Client: The target is plastocyanin from Solirubrobacterales, with this sequence: MKRSSLLSLLLATGALALAGCGGDGSGTSTGGSNAGRAASSGPKTTADGGIEIAMKGIAYSPQTVSVRVGQRITWVNEDDVLHDVASTSGDEFKSELYPKGESYSWTPTEPGRISYVCTIHPGMEGTLDVTG

The starting design is an 82-residue minibinder: PSEEQLERIEELVEEVAEELRRIGSEEARRYVPQLRGAFEILRETGIARPRLYVARDIYILFSDESERAAELVEEIAEIVLQ

Predicted complex (target, then binder):
């Protein structure tokens, strides 16, 4: 009881998602282009041709996707814990943490291979192969 | 964190891992490598963020199955926040 628990404090503030509307670089909530490449897997496609990546089981599904420049990517959190996406190969994107049912979108502007992680879950990593 | 803090956290990590294995669900077993990976990041880089959030996850997900696991992860969180 006297441990007015720091975890309780973290629990109280961990969902203080500033509405997920933080000004992340090129991240947006609108459509993008479809997954033509089918490189490592068949991610869900959106009606506007974008790509959906699921965050489930403390993993990105699919873990590696091919996308085109201009093709919108949306990461949807399907886990009961917070996740984010943050590029590690550069500073292309970095979301806030967001809970189950929320998503973050980003659209690549240059070709290249982008590695990214969840900043709070070790080994939760993904790769985007972006082609022109 | 100090060497003494890291040794204490490592002891607690292994006790939590044992509690997670006792629970035995697929979800609990997934958190054993999460907990250990978060500790390795803390030891190698000094970055505590994964350790704190993994501890939070365990508290949220498994307190009903193991009050001891909840108490242990609270102690882990407190050590570095001092």
């Amino acid at each position: 009881m006297k441990r007015s628990s720091l975890l309780s404090l973290l629990l109280a503030t961990g969902a203080l998602a500033l509405a997920g509307c933080g000004g992340d670089g090129s991240g947006t909530s609108t459509g993008g282009s479809n997954a033509g490449r089918a490189a490592s897997s068949g991610p869900k496609t959106t009606a506007d041709g974008g790509i959906e990546i699921a965050m489930k089981g403390i993993a990105y599904s699919p873990q590696t996707v091919s996308v085109r420049v201009g093709q919108r990517i949306t990461w949807v959190n399907e886990d009961d814990v917070l996740h984010d996406v943050a590029s590690t190969s550069g500073d292309e994107f970095k979301s806030e943490l967001y809970p189950k049912g929320e998503s973050y979108s980003w659209t690549p502007t240059e070709p290249g291979r982008i590695s990214y992680v969840c900043t709070i879950h070790p080994g939760m990593e993904g790769t985007l192969d972006v082609t022109g | 964190p100090s060497e003494e803090q890291l040794e204490r956290i490592e002891e607690l990590v292994e006790e939590v891992a044992e509690e997670l294995r006792r629970i035995g669900s697929e979800e609990a077993r997934r958190y054993v490598p999460q907990l250990r990976g978060a500790f390795e990041i803390l030891r190698e880089t000094g970055i505590a963020r994964p350790r704190l959030y993994v501890a939070r996850d365990i508290y949220i997900l498994f307190s009903d199955e193991s009050e001891r696991a909840a108490e242990l992860v609270e102690e882990i969180a407190e050590i570095v926040l001092q």

Consultant: All the structures and binding effects we discuss are computed predictions, not experimental measurements.

Client: What does Gln34Val do to the binder?

Consultant: Predicted binding is greatly reduced. Gln34, in helix 2, rests against target Ile58 and His121 and hydrogen bonds to the backbone of target Pro122. Valine is shorter and lacks the amide for that bond, which may explain why no reliable complex emerges.

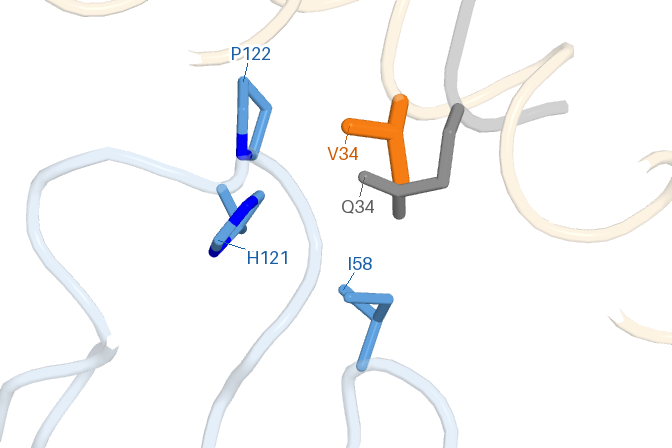
Gln34Val near target Ile58, His121 and Pro122, with the old side chain gray, the new one orange and target residues blue. In every panel, a dashed line is a polar contact in that particular model; a bond that most other predictions lack is treated as absent in the text.

Client: How about Glu7Arg?

Consultant: Predicted binding is essentially unchanged. Neither side chain at this helix 1 position keeps contact with the target, so the charge reversal seems to matter little here. The starting design remains the current lead.

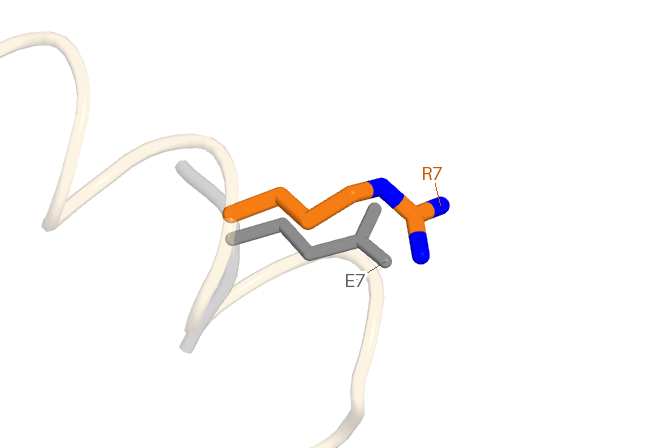
Glu7Arg, with no target residue close enough to draw.

Client: And Pro50Leu/Arg56Lys?

Consultant: The pair sharply reduces predicted binding. In helix 3, Pro50 sits against target Pro122, and Arg56 lies along target Leu11 and Leu82. The variant has no dependable placement on the target. Losing proline's rigid ring or arginine's reach could matter, but their effects cannot be separated.

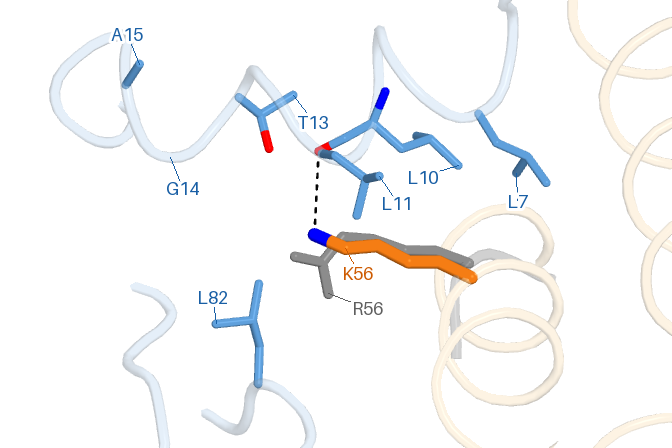
Arg56Lys, with surrounding target residues including Leu10, Leu11 and Leu82.

Client: What happens with Tyr53Phe?

Consultant: There is a large reduction in predicted binding. Tyr53, in helix 3, nestles against target Leu97 and Ile120. Phenylalanine keeps the ring, yet the binding arrangement becomes uncertain. That suggests the hydroxyl matters, though the contacts reveal no hydrogen bond to explain why.

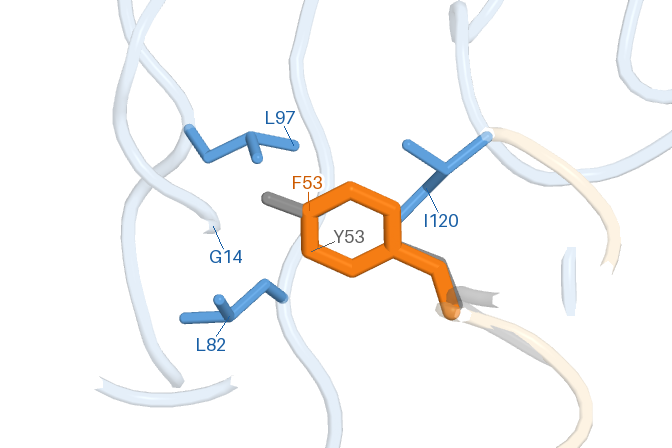
Tyr53Phe among target Gly14, Leu82, Leu97 and Ile120.

Client: What about Glu40Arg/Glu67Pro?

Consultant: Predicted binding is reduced. Neither position, in helices 2 and 4 respectively, holds the target before or after. Elsewhere, however, binder Arg49 loses its hydrogen bond to target Thr119 and its contact with Ile120, while binder Pro50 leaves target Pro122. The effect appears indirect.

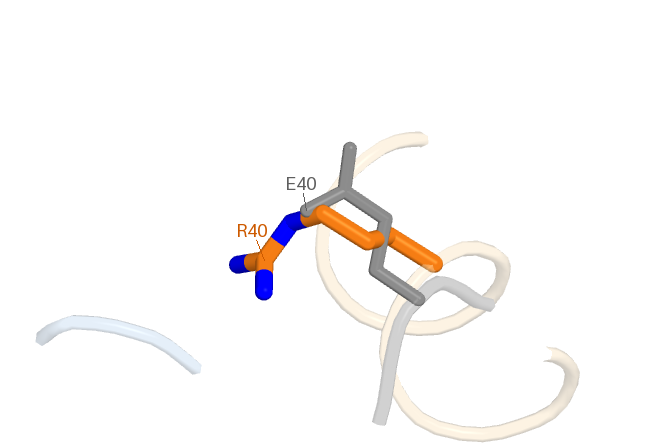
Glu40Arg, with no target residue within drawing range.

Client: And Glu67Pro alone?

Consultant: It reduces predicted binding greatly. The same Arg49 and Pro50 contacts disappear, although binder Tyr53 gains one with target Leu82. Proline is therefore enough to cause those losses, perhaps by constraining the helix 4 backbone and shifting the binder's fit.

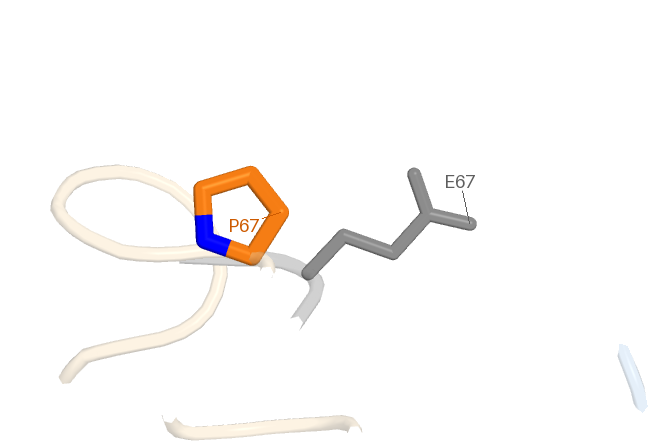
Glu67Pro, shown without any nearby target residue.

Client: How does Glu18Arg/Ser25Thr fare?

Consultant: Predicted binding is improved, and this variant becomes the current lead. Position 18 is in helix 1 and position 25 in a loop, and neither engages the target in either design. Binder Glu78 even loses touch with target Leu6. The contacts do not explain the gain, and neither replacement can be credited alone.

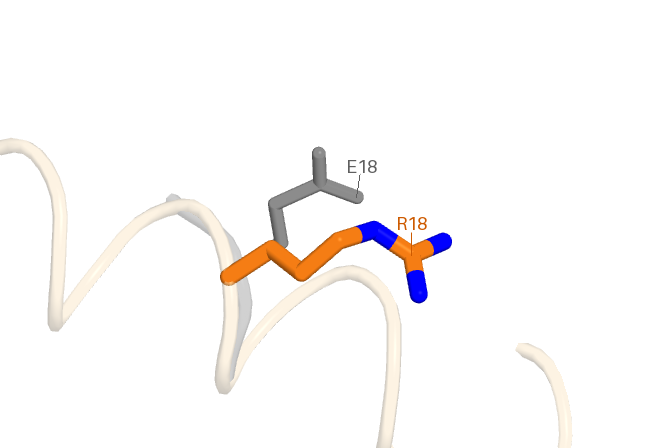
Glu18Arg, with no target residue near enough to show.

Client: On that background, what does Ile60Phe do?

Consultant: It reduces predicted binding. Ile60, in helix 3, meets target Leu11 in a nonpolar pairing. Phenylalanine gives that up and only grazes target Asp80, so the larger, flat ring probably fits less well.

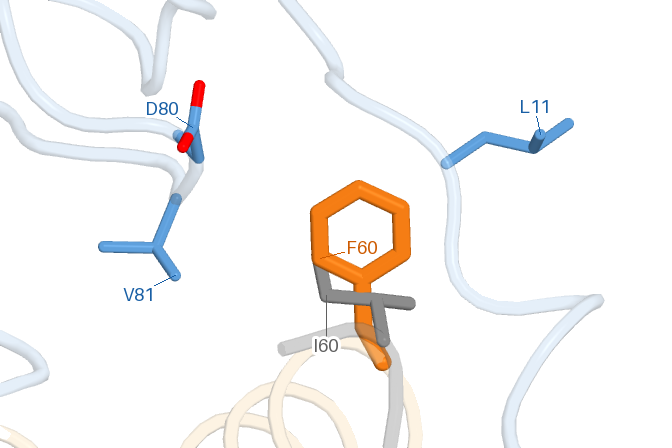
Ile60Phe beside target Leu11, Asp80 and Val81.

Client: What about Gln34Val in the current lead?

Consultant: Again, predicted binding is greatly reduced, with no trustworthy complex. Glutamine makes the same contacts with target Ile58, His121 and Pro122 as before. Seeing this in both backgrounds strengthens the inference that its length and amide matter.

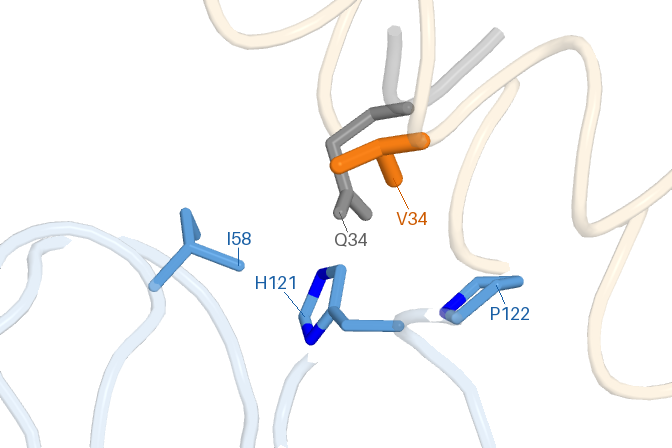
Gln34Val alongside target Ile58, His121 and Pro122.

Client: And Glu40Arg/Ala55Leu?

Consultant: Together they bring a steep reduction in predicted binding. Position 40 still has no lasting target contact. Ala55, in helix 3, brushes target Leu7, but leucine does not keep even that. Binder Leu52 and Glu78 pick up target Leu10 and Leu6, respectively, while binder Arg30 loses target Ile58 and Arg49 loses target Thr119 and Ile120. The binder seems to shift, and either replacement could be responsible.

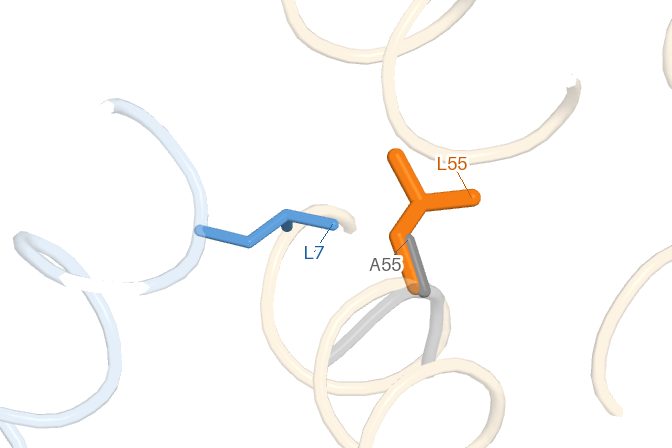
Ala55Leu near target Leu7.

Client: What comes of Ala38Val/Asp57Leu?

Consultant: Predicted binding is strongly reduced, and the binder finds no convincing position. Ala38, in helix 2, lightly touches target Pro122. Asp57, in helix 3, lies against target Val81 and hydrogen bonds to target His121. Leucine cannot make that bond, although crowding from valine might also contribute.

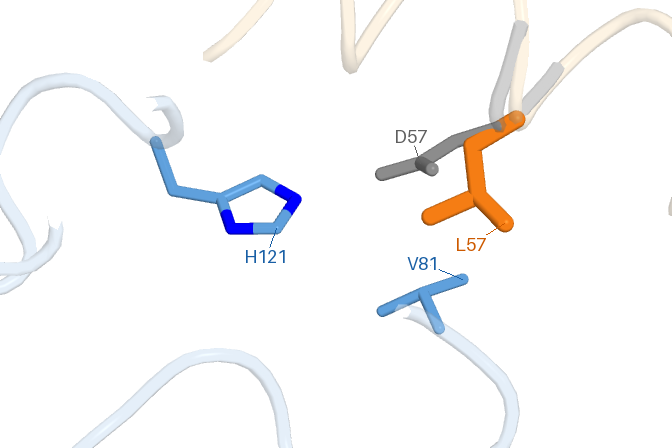
Asp57Leu laid onto the earlier design's pose, near target Val81 and His121.

Client: How does Glu7Arg behave in the current lead?

Consultant: This time predicted binding is reduced. Position 7 remains clear of the target, but binder Glu74 loses a hydrogen bond to target Ser5. The link is not obvious, yet it shows that a replacement neutral in one design can be costly in another.

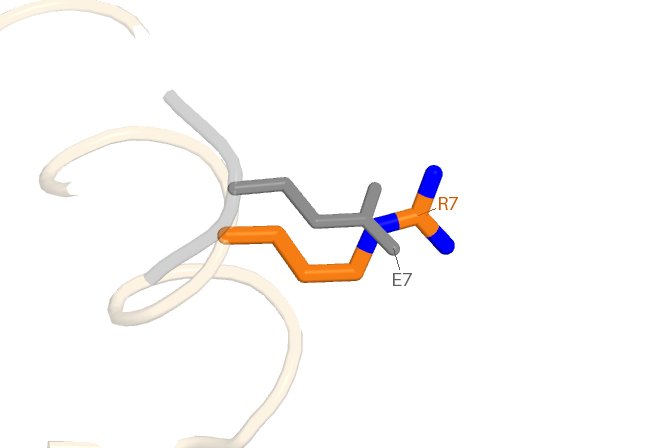
Glu7Arg, with no target residue in range of the close-up.

Client: And Asp57Thr?

Consultant: Predicted binding is reduced by a wide margin, leaving no well-defined complex. Threonine can form hydrogen bonds, but it is neutral and branches close to the backbone. It probably cannot reproduce the way aspartate meets target His121 while resting on Val81.

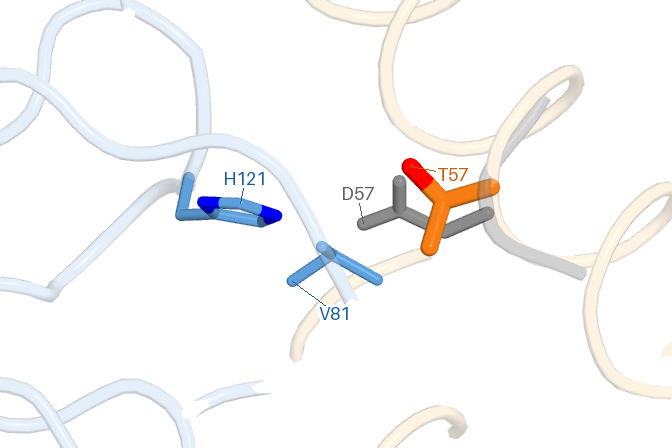
Asp57Thr overlaid on the earlier design's pose, beside target Val81 and His121.

Client: What does Arg56Trp do?

Consultant: It greatly reduces predicted binding. In the current lead, Arg56 runs along target Leu10 and Leu11, whereas tryptophan meets Leu7 and Leu11. Binder Arg49 and Pro50 also lose their hold on target Thr119, Ile120 and Pro122. A bulky ring might seem suited to leucines, but here it may tilt helix 3 away from the target's loop.

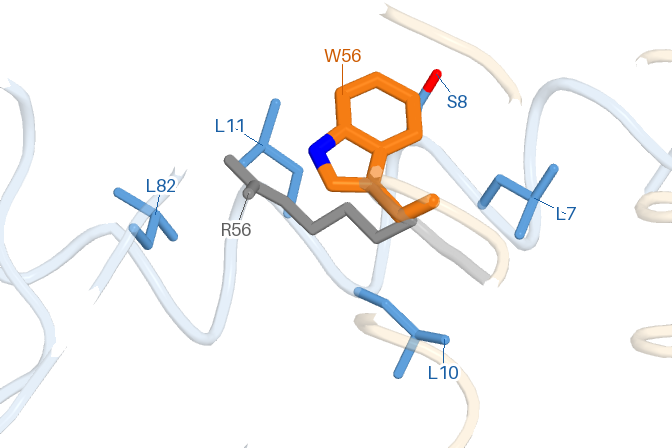
Arg56Trp among target Leu7, Ser8, Leu10, Leu11 and Leu82.

Client: How about Arg51Leu?

Consultant: Predicted binding is greatly improved, making this the current lead, with Glu18Arg/Ser25Thr retained. Neither arginine nor leucine at this helix 3 position has a steady partner on the target. Binder Pro50 actually loses target Pro122, and binder Glu74 loses its hydrogen bond to target Ser5. Leucine might stabilize the binder's own packing, but the contacts leave the gain unexplained.

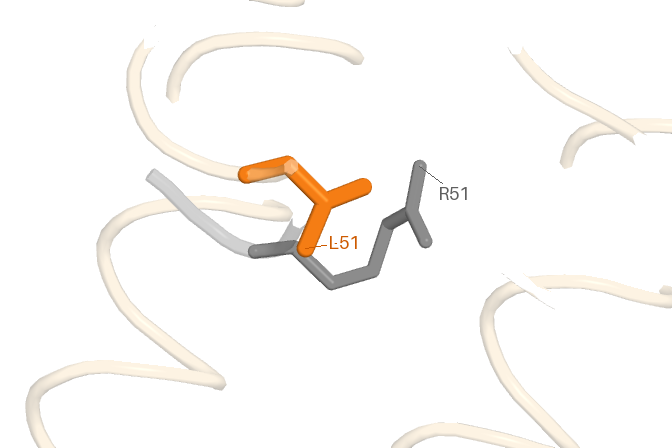
Arg51Leu, with no target residue close enough to appear.

Client: And Ala55Phe on top of that?

Consultant: The replacement reduces predicted binding. Ala55 now skims target Leu6 and Leu10, while phenylalanine keeps no steady target contact. Like leucine earlier, the bigger side chain adds no packing against the target, suggesting that a small residue suits this spot.

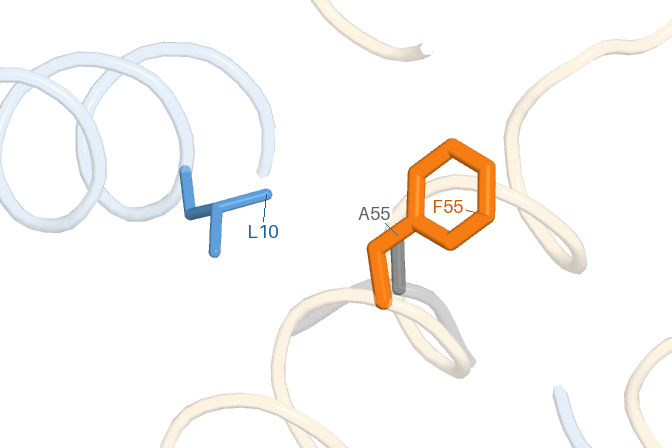
Ala55Phe near target Leu10.

Client: What about Asp57His/Val73Tyr?

Consultant: Predicted binding is severely reduced, and no reliable arrangement remains. Histidine replaces the carboxylate that bonds to target His121, and tyrosine adds bulk where Val73, in helix 4, meets target Leu6. The pair cannot be disentangled, but the result fits the other variants lacking Asp57.

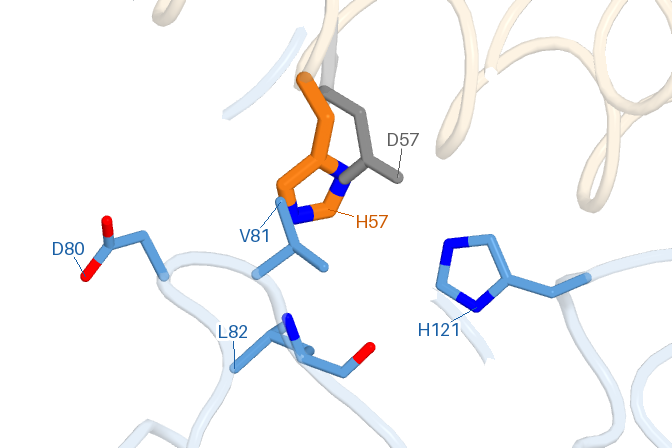
Asp57His placed on the earlier design's pose, with target Asp80, Val81, Leu82 and His121.

Client: Which design comes out best overall?

Consultant: The one carrying Glu18Arg/Ser25Thr/Arg51Leu. Its predicted binding is greatly improved over the start, and its interface is modelled with confidence.

Its sequence is: PSEEQLERIEELVEEVARELRRIGTEEARRYVPQLRGAFEILRETGIARPLLYVARDIYILFSDESERAAELVEEIAEIVLQ

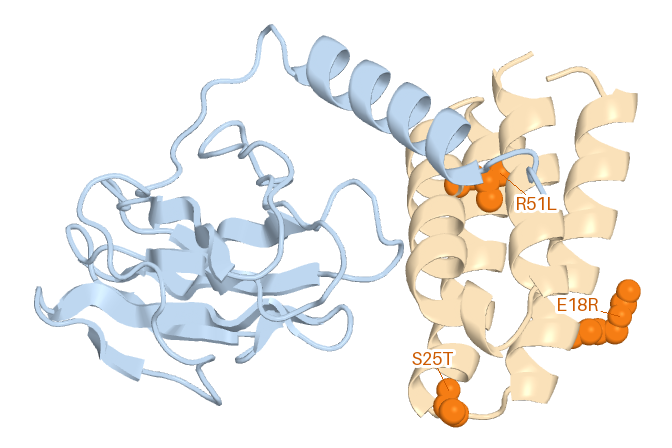
The whole final complex, with the target pale blue, the binder pale orange and side chains that differ from the start as orange spheres.

Client: So what does this target want from a binder?

Consultant: The predictions favor precise polar contacts surrounded by snug packing. At the center, binder Gln34 supplies an amide for the backbone of target Pro122, Asp57 a carboxylate for target His121, and Tyr53 a hydroxyl-bearing ring against target Leu82, Leu97 and Ile120. Single replacements at each are very costly. Binder Arg49 adds a hydrogen bond to target Thr119, which several weaker variants lose.

Around these, binder Arg30 and Tyr31 cover target Ile58, Ile41 meets target Pro122, Pro50 meets target Ile120, and Leu61 meets target Val81, though most of these positions go untested. The target's leucine-rich helix is held by binder Arg56, Tyr59, Val73, Glu74 and Glu78. On that side, the predictions favor slender arginine at binder position 56, alanine at 55 and isoleucine at 60, and argue against large rings at all three. They also disfavor proline at 67.

The predicted gains all come from positions without steady target contact, most clearly leucine at 51. The favored approach is to preserve the central side chains and explore the supporting positions, checking each replacement in the design that will carry it.